Client: The target is a cytoplasmic protein from Enterobacterales.

Target sequence: MIVPVEVCRDEHGYWTHPALIRSCCETTPQLMWWLRVQKLECFVMTMRDDATDAFCAARNDGLPDASMWELIPPPGEGWFLGSVHKSKNGPACYWFRTITTA

Starting antibody Fv, heavy chain (HC) and light chain (LC): VH: EVQLVQSGAEVKKPGESLKISCKGSGYTSTANPVGWVRQMPGKGLEWMGIISIISSFTRYSPSFQGQVTISADKSITTAYLQWSSLKASDTAMYYCARNNVDYRKGRRMLWGQGTLVTVSS VL: DIVMTQTPLSSPVTLGQPASISCRSSQSLLTFNGNNGLSWLQQRPGQPPRLLIYEASNRASGVPDRFSGSGAGTDFTLKISRVEAEDVGVYYCMQRYRAPRTFGGGTKVEIK

Computed backbone of the complex, before any changes:
Amino acid sequence: MIVPVEVCRDEHGYWTHPALIRSCCETTPQLMWWLRVQKLECFVMTMRDDATDAFCAARNDGLPDASMWELIPPPGEGWFLGSVHKSKNGPACYWFRTITTA
Amino acid sequence: EVQLVQSGAEVKKPGESLKISCKGSGYTSTANPVGWVRQMPGKGLEWMGIISIISSFTRYSPSFQGQVTISADKSITTAYLQWSSLKASDTAMYYCARNNVDYRKGRRMLWGQGTLVTVSS
Amino acid sequence: DIVMTQTPLSSPVTLGQPASISCRSSQSLLTFNGNNGLSWLQQRPGQPPRLLIYEASNRASGVPDRFSGSGAGTDFTLKISRVEAEDVGVYYCMQRYRAPRTFGGGTKVEIK
Repeated sequence: MIVPVEVCRDEHGYWTHPALIRSCCETTPQLMWWLRVQKLECFVMTMRDDATDAFCAARNDGLPDASMWELIPPPGEGWFLGSVHKSKNGPACYWFRTITTA
Repeated sequence: EVQLVQSGAEVKKPGESLKISCKGSGYTSTANPVGWVRQMPGKGLEWMGIISIISSFTRYSPSFQGQVTISADKSITTAYLQWSSLKASDTAMYYCARNNVDYRKGRRMLWGQGTLVTVSS
Repeated sequence: DIVMTQTPLSSPVTLGQPASISCRSSQSLLTFNGNNGLSWLQQRPGQPPRLLIYEASNRASGVPDRFSGSGAGTDFTLKISRVEAEDVGVYYCMQRYRAPRTFGGGTKVEIK
């Protein structure tokens, strides 16, 4: 069972959950399969979409990273951070939540 | 339990300098940026600025730009609010705040207990 | 800066009766991902603020279900279905859609 752990973002604001590091996923299909095996749903958010002013200011002030991105989970209970990472469209993050059935 | 703990109340004279602190404890305090909020006596809340403790990058609200300094020391997970020369109009309650990143039981916002700053002759 | 306008300034209510607080923003708070960057805070006498509602309608942890938020874009409402003595205090809306973050002027809820 993958559980929330202490989040310790680096100097650029990036971080990856240890279980995701251990997964060794390199491609989107590998990640999707790993999530299915771990019974996790995943919500993806980008800094551009979630914190547009901080994203634009970071680029304008020469700070092209995620350190000012205030991480806010999607609505609902049970979300925990999976990662904050670089992507083609700027910083992105994963939110994980365990899929449960009644 | 995760908390933000602020330094104690201050009584100062105009022209003196002051640096107040906000220290995170418990659950990781470096996950999200820390904001500072002013509340003048009998008045509402005013957002002053925000700092990433991990990068020290700051954003000020325009009315506070150049009036205060926001800084951080990531080795002790502490944010600071500082004046080089206090004015009587700086008399207020000051709060620090940030969002928590572990929301399995719902979202919370952490607030410090407040630091009362009194500036009078 | 986004101006946040709250009404009423004061809301004296009879214990057990509903209260309704309005917040209007000078521009839309609707983000690209479909959320509204609007929070409601409660400040009880002598205490720091407390998050009640985030993204217009989601209750924060530990907030009783008598508190509800609604609205979108520029018009938002906080409702207390049955006011209790512990609900006395000042309520603020706050936007985080665009820097600088800004607060409404506050609405004092008190028992008459």

Consultant: All structures and binding outcomes here are computed, with no experimental measurement behind them.

Client: Numbering sequentially along each chain, the first round is LC Ala99Trp, in CDR-L3. The alanine's backbone hydrogen-bonds to target Asp53. What happens?

Consultant: Predicted binding is essentially unchanged, so alanine stays. Tryptophan keeps that bond, which needs no particular side chain, and its ring finds no new partner.

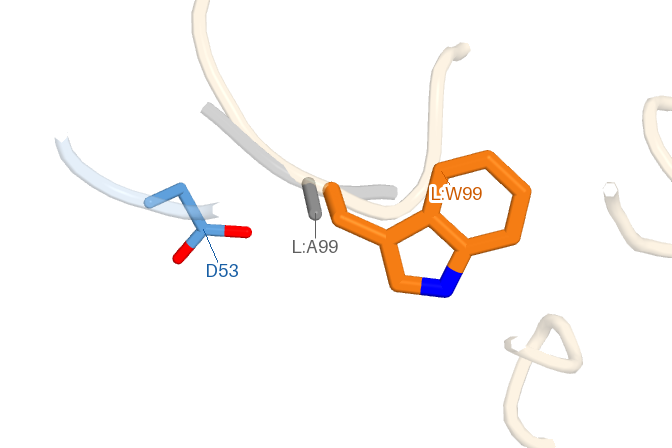
LC Ala99Trp beside target Asp53, with the old side chain gray, the new one orange and the target blue. The close-ups each come from a single predicted structure, whose polar contacts are dashed; only those that persist from model to model count as bonds in the text.

Client: What about HC Phe57Lys in CDR-H2, where phenylalanine rests against target Asp61, Leu63 and Met68?

Consultant: This variant is predicted to bind better and becomes the parent sequence. Lysine still touches target Leu63 and Met68, and adds a hydrogen bond to the Leu63 backbone and a salt bridge with Asp65. A hydrocarbon stem with a positive tip probably suits this greasy yet acidic patch.

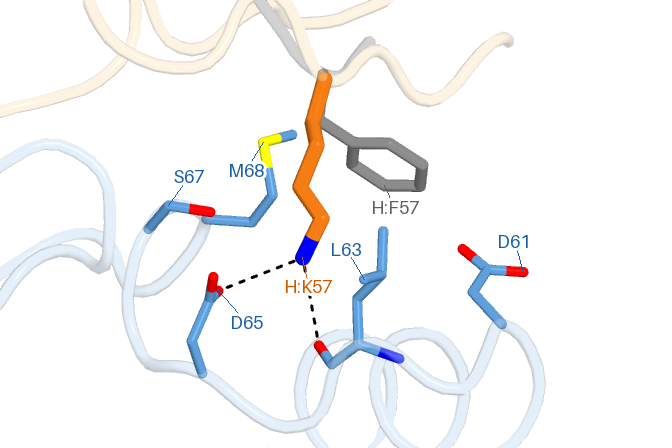
HC Phe57Lys among target Asp61, Leu63, Asp65 and Met68.

Client: Next come HC Asn99Met in CDR-H3 and LC Arg96His in CDR-L3. The asparagine hydrogen-bonds to target Glu70, and the arginine lies against target Ile72.

Consultant: The pair is expected to hurt and is dropped. Methionine touches target Glu70 and Ile72 without the hydrogen bond, while histidine only grazes target Asp53. Removing a donor and a positive charge from an acidic surface may be the cost, though neither substitution is isolated.

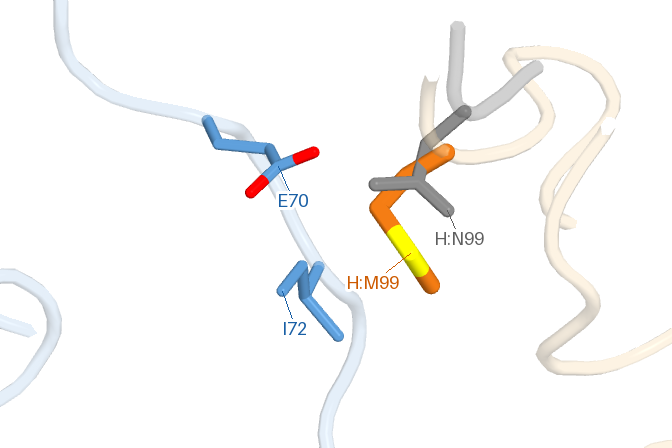
HC Asn99Met with target Glu70 and Ile72.

Client: How does HC Ser52Asn fare? This CDR-H2 serine touches target Ser67.

Consultant: Predicted binding is about the same, and serine stays. Asparagine keeps the contact and hydrogen-bonds to the backbone of target Ser67. A modest polar side chain seems to fit, but the added bond brings no evident benefit.

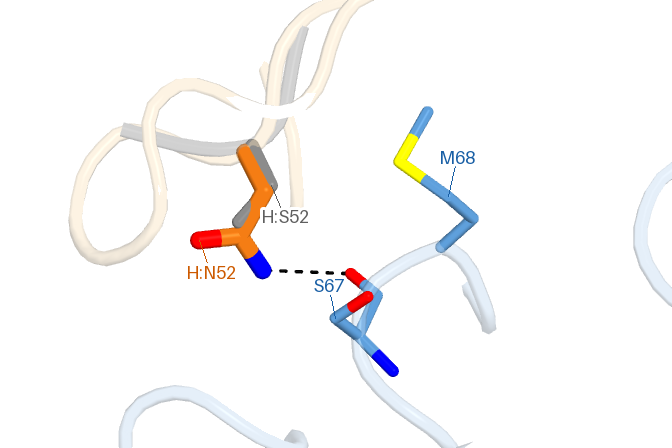
HC Ser52Asn near target Ser67 and Met68.

Client: In the same loop, HC Ser55 only brushes target Glu11 and Ser67. What does Ser55His do?

Consultant: It is predicted to diminish binding, so it is set aside. Histidine hydrogen-bonds to the backbones of target Asp10, Gly13 and Ser67, but neighboring HC Ser52 and Ile54 lose their contacts with target Ser67 and Glu11, respectively. Accommodating the ring may unsettle the loop.

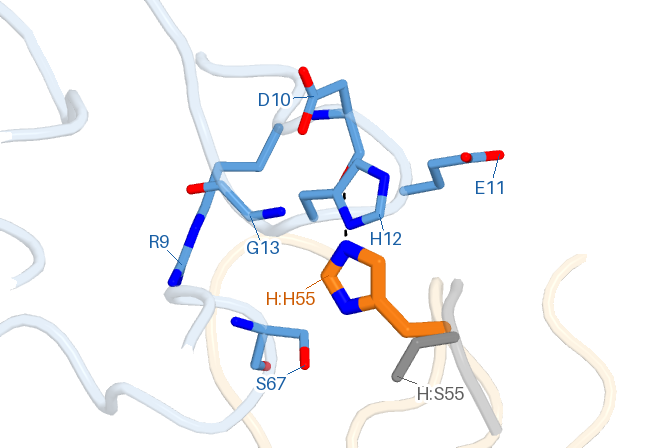
HC Ser55His among target Asp10, Glu11, Gly13 and Ser67.

Client: And LC Asn58Ile with LC Arg101His? The CDR-L2 asparagine meets target Pro75, and the CDR-L3 arginine forms a salt bridge with target Glu70.

Consultant: Expected affinity holds level, and the parent sequence stands. Isoleucine still meets target Pro75, whereas histidine hardly reaches Glu70. That salt bridge may be dispensable, or the substitutions may offset each other.

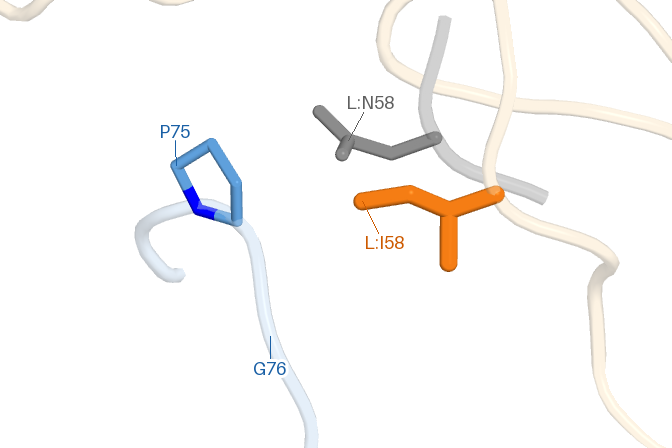
LC Asn58Ile beside target Pro75 and Gly76.

Client: HC Arg59Leu replaces a CDR-H2 arginine that leans on target Ala57. Does it matter?

Consultant: It leaves predicted binding much as it was and is not adopted. Leucine makes only glancing contact with target Met68, which suggests that the arginine's contact contributes little here.

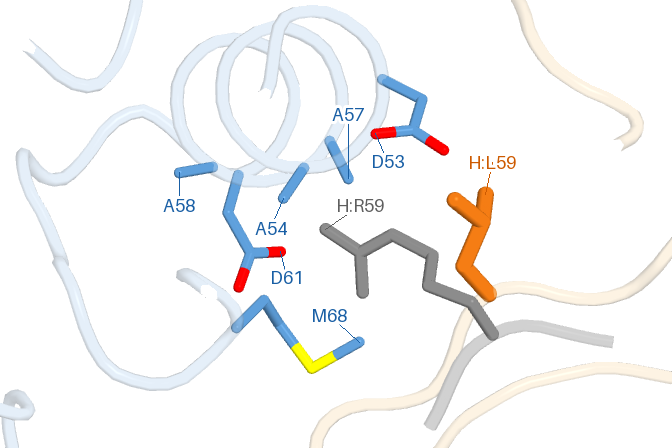
HC Arg59Leu near target Ala57, Asp61 and Met68.

Client: Another round pairs HC Ser55Asp with LC Asn58Asp. The serine skims target Glu11 and Ser67, and the asparagine touches target Pro75.

Consultant: Together they are expected to reduce affinity, and neither is kept. HC Asp55 hydrogen-bonds to target Ser67 but sits close to the negative target Asp65, while LC Asp58 retains the proline contact. Charge repulsion is a plausible cause, although the two effects cannot be separated.

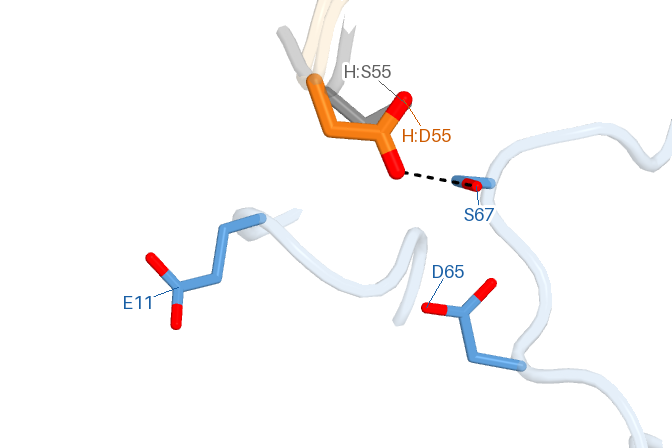
HC Ser55Asp with target Glu11, Asp65 and Ser67.

Client: What about HC Arg59Glu plus LC Arg98Leu? The first arginine touches target Ala57, and the second, in CDR-L3, forms a salt bridge with target Asp53.

Consultant: Predicted binding is roughly unchanged, so both arginines remain. Glutamate brings a like charge near target Asp53, and leucine scarcely touches that residue. Both look unfavorable, so the contacts do not explain this result.

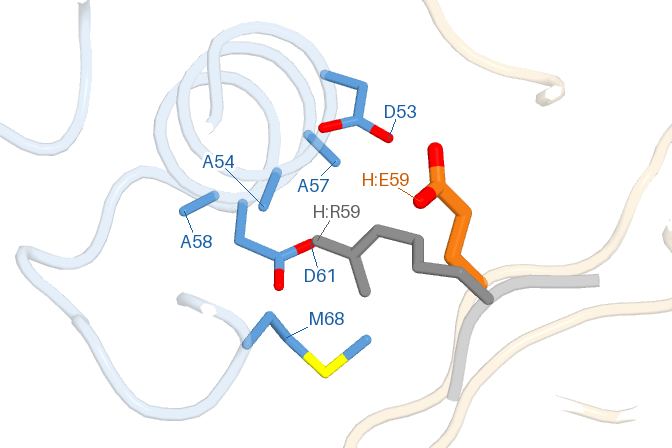
HC Arg59Glu near target Asp53, Ala57 and Asp61.

Client: Now HC Ser55Asn comes with LC Ala99Trp. The serine lightly touches target Glu11 and Ser67, while the alanine sits against target Asp53 and bonds to it through its backbone.

Consultant: This pair is predicted to bind far better, and both enter the parent sequence. HC Asn55 hydrogen-bonds to target Ser67 and the Glu11 backbone, perhaps fitting because it lacks histidine's bulk and aspartate's charge. LC Trp99 keeps the backbone bond and spreads over target Asp53, Ala54 and Met68. Tryptophan alone makes no difference in the starting sequence, so the gain may need asparagine or the combination, but the background also differs by HC Lys57.

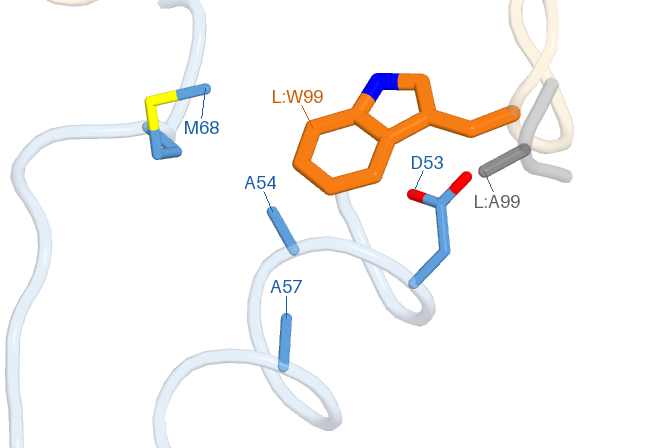
LC Ala99Trp among target Asp53, Ala54, Ala57 and Met68.

Client: HC Lys57 now forms salt bridges with target Asp61 and Asp65 and touches Met68. What follows from Lys57Tyr?

Consultant: Predicted binding is reduced, and lysine stays. Tyrosine lies against target Ala58, Asp61, Leu63 and Met68 and hydrogen-bonds to Asp61, but cannot form salt bridges. With lysine also ahead of phenylalanine, positive charge appears more useful here than an aromatic surface.

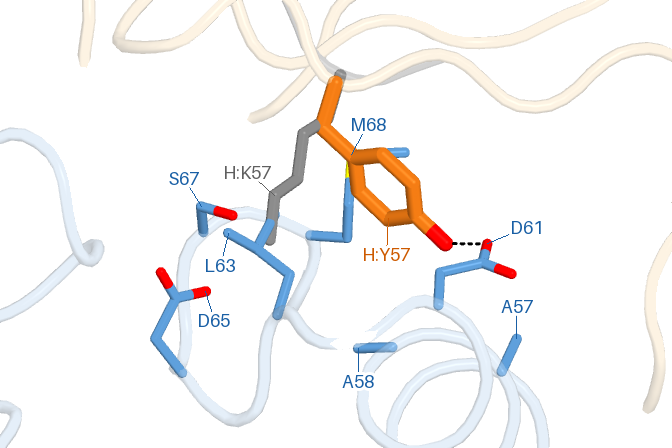
HC Lys57Tyr among target Ala58, Asp61, Leu63, Asp65 and Met68.

Client: And LC Trp99Tyr, where tryptophan covers target Asp53, Ala54 and Met68?

Consultant: That is expected to hurt, so tryptophan is retained. Tyrosine preserves the backbone bond to target Asp53 and the Ala54 contact, and hydrogen-bonds to the Met68 backbone. However, it no longer nestles against Asp53 or Met68, so the broader tryptophan ring probably fills this site better in the current parent sequence.

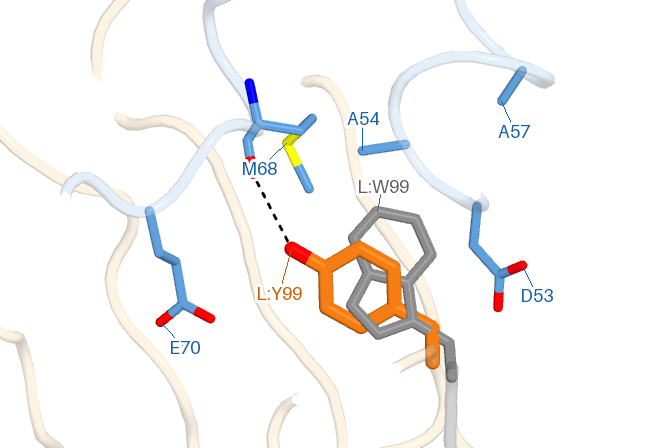
LC Trp99Tyr with target Asp53, Ala54 and Met68.

Client: HC Ser52 still touches target Ser67. How does Ser52Leu compare?

Consultant: It is predicted to bind worse and is left out. Leucine also touches target Ser67, but HC Pro33 loses contact with target Met68 and Glu70, and HC Ile50 with target Glu70. Since asparagine is tolerated in an earlier round, leucine's branched, nonpolar bulk may be what disturbs these neighbors.

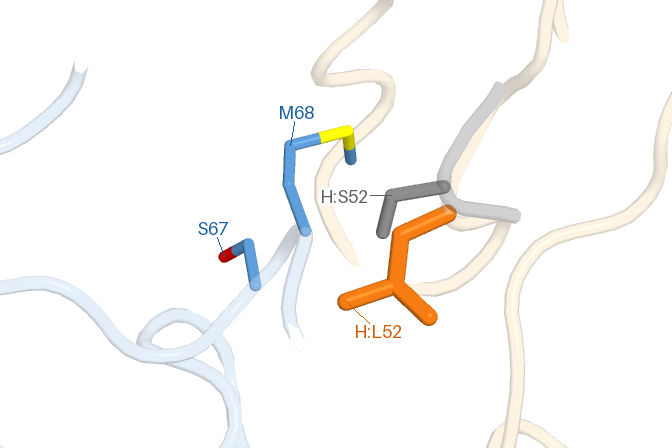
HC Ser52Leu beside target Ser67 and Met68.

Client: In CDR-H3, HC Arg107 lies against target Ile72. What is the effect of Arg107Tyr?

Consultant: It is expected to enhance affinity and joins the parent sequence. Tyrosine contacts both target Ile72 and Pro73, and a flat ring likely suits this nonpolar stretch better than a charged group. Elsewhere, LC Tyr54 now reaches target Ile72, and HC Arg59 hydrogen-bonds to the backbone of target Ala57.

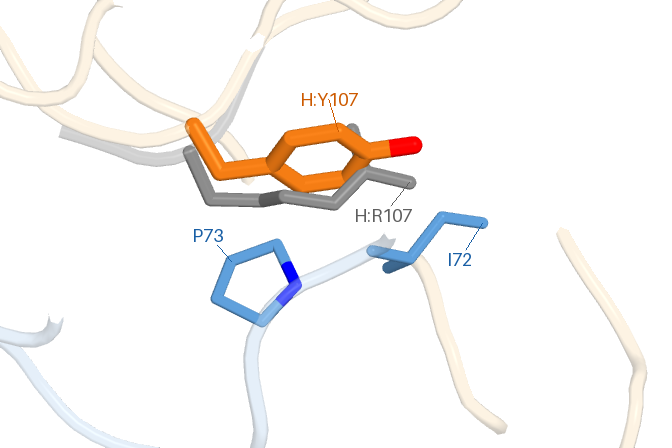
HC Arg107Tyr with target Ile72 and Pro73.

Client: Consider HC Pro33Val with LC Arg96Lys. The CDR-H1 proline rests on target Met68 and Glu70, while the arginine forms a salt bridge with target Glu70 and touches Ile72.

Consultant: The combination is predicted to diminish binding and is not carried forward. Valine keeps proline's contacts, and lysine keeps the salt bridge but loses target Ile72. Nearby, hydrogen bonds from HC Ala31 to target Arg9 and from HC Asn32 to target Leu71 disappear. Proline may hold CDR-H1 in shape, though either substitution could be responsible.

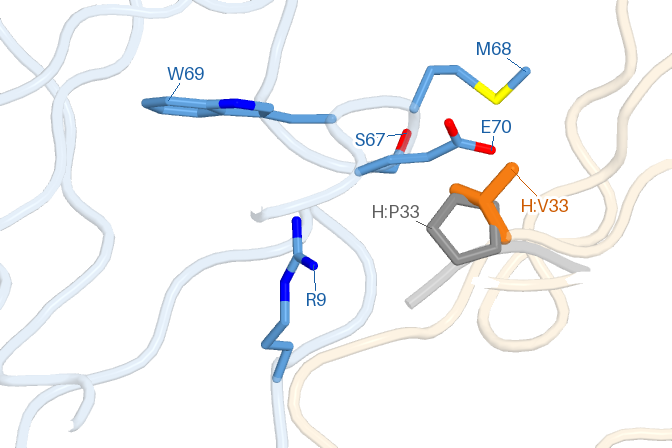
HC Pro33Val near target Arg9, Met68 and Glu70.

Client: What about HC Asn32Leu? This CDR-H1 asparagine hydrogen-bonds to target Arg9 and the Leu71 backbone, and lies against Glu70 and Leu71.

Consultant: Predicted binding is reduced, so asparagine stays. Leucine has only a faint contact with target Arg9. It is similar in size, but its side chain cannot hydrogen-bond, which probably accounts for the loss.

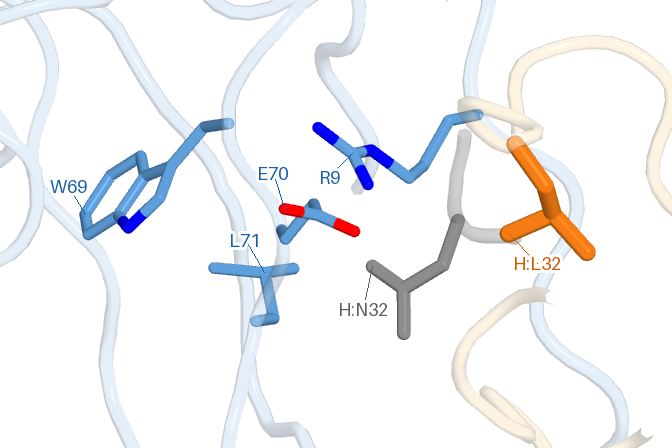
HC Asn32Leu among target Arg9, Glu70 and Leu71.

Client: Which variant ranks highest overall?

Consultant: The one carrying HC Ser55Asn, HC Phe57Lys, HC Arg107Tyr and LC Ala99Trp. It is predicted to bind far better than the start, and its interface is modelled with confidence.

Its sequence is: VH: EVQLVQSGAEVKKPGESLKISCKGSGYTSTANPVGWVRQMPGKGLEWMGIISIINSKTRYSPSFQGQVTISADKSITTAYLQWSSLKASDTAMYYCARNNVDYRKGYRMLWGQGTLVTVSS VL: DIVMTQTPLSSPVTLGQPASISCRSSQSLLTFNGNNGLSWLQQRPGQPPRLLIYEASNRASGVPDRFSGSGAGTDFTLKISRVEAEDVGVYYCMQRYRWPRTFGGGTKVEIK

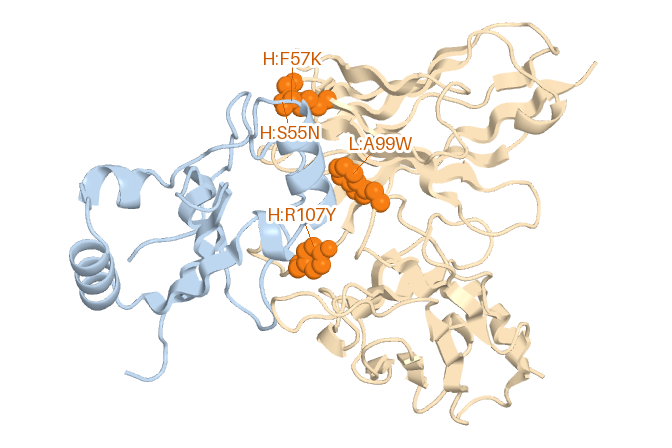
The whole final complex, with the target pale blue, the binder pale orange and the side chains that differ from the start as orange spheres.

Client: So what does this target want from a binder?

Consultant: The predictions favor a grip centered on the target loop from Asp65 to Pro73. They prefer positively charged lysine at HC 57, facing target Asp65, and aromatic tyrosine at HC 107, over target Ile72 and Pro73. They also favor a compact, neutral hydrogen-bonding asparagine at HC 55 together with a broad tryptophan at LC 99, against target Asp53, Ala54 and Met68.

Around those, they favor keeping HC Asn32 for its hydrogen bonds and a small polar residue at HC 52. HC Pro33, HC Asn99 and LC Arg96, all beside target Glu70, also look worth preserving, though that evidence comes from paired substitutions. HC 59 appears more forgiving.

The predictions argue against leucine at HC 32 or 52, phenylalanine or tyrosine at HC 57, tyrosine in place of LC Trp99, and histidine or probably aspartate at HC 55. Extra hydrogen bonds alone do not ensure better predicted binding, especially when they come at the expense of a salt bridge or a neighbor's fit.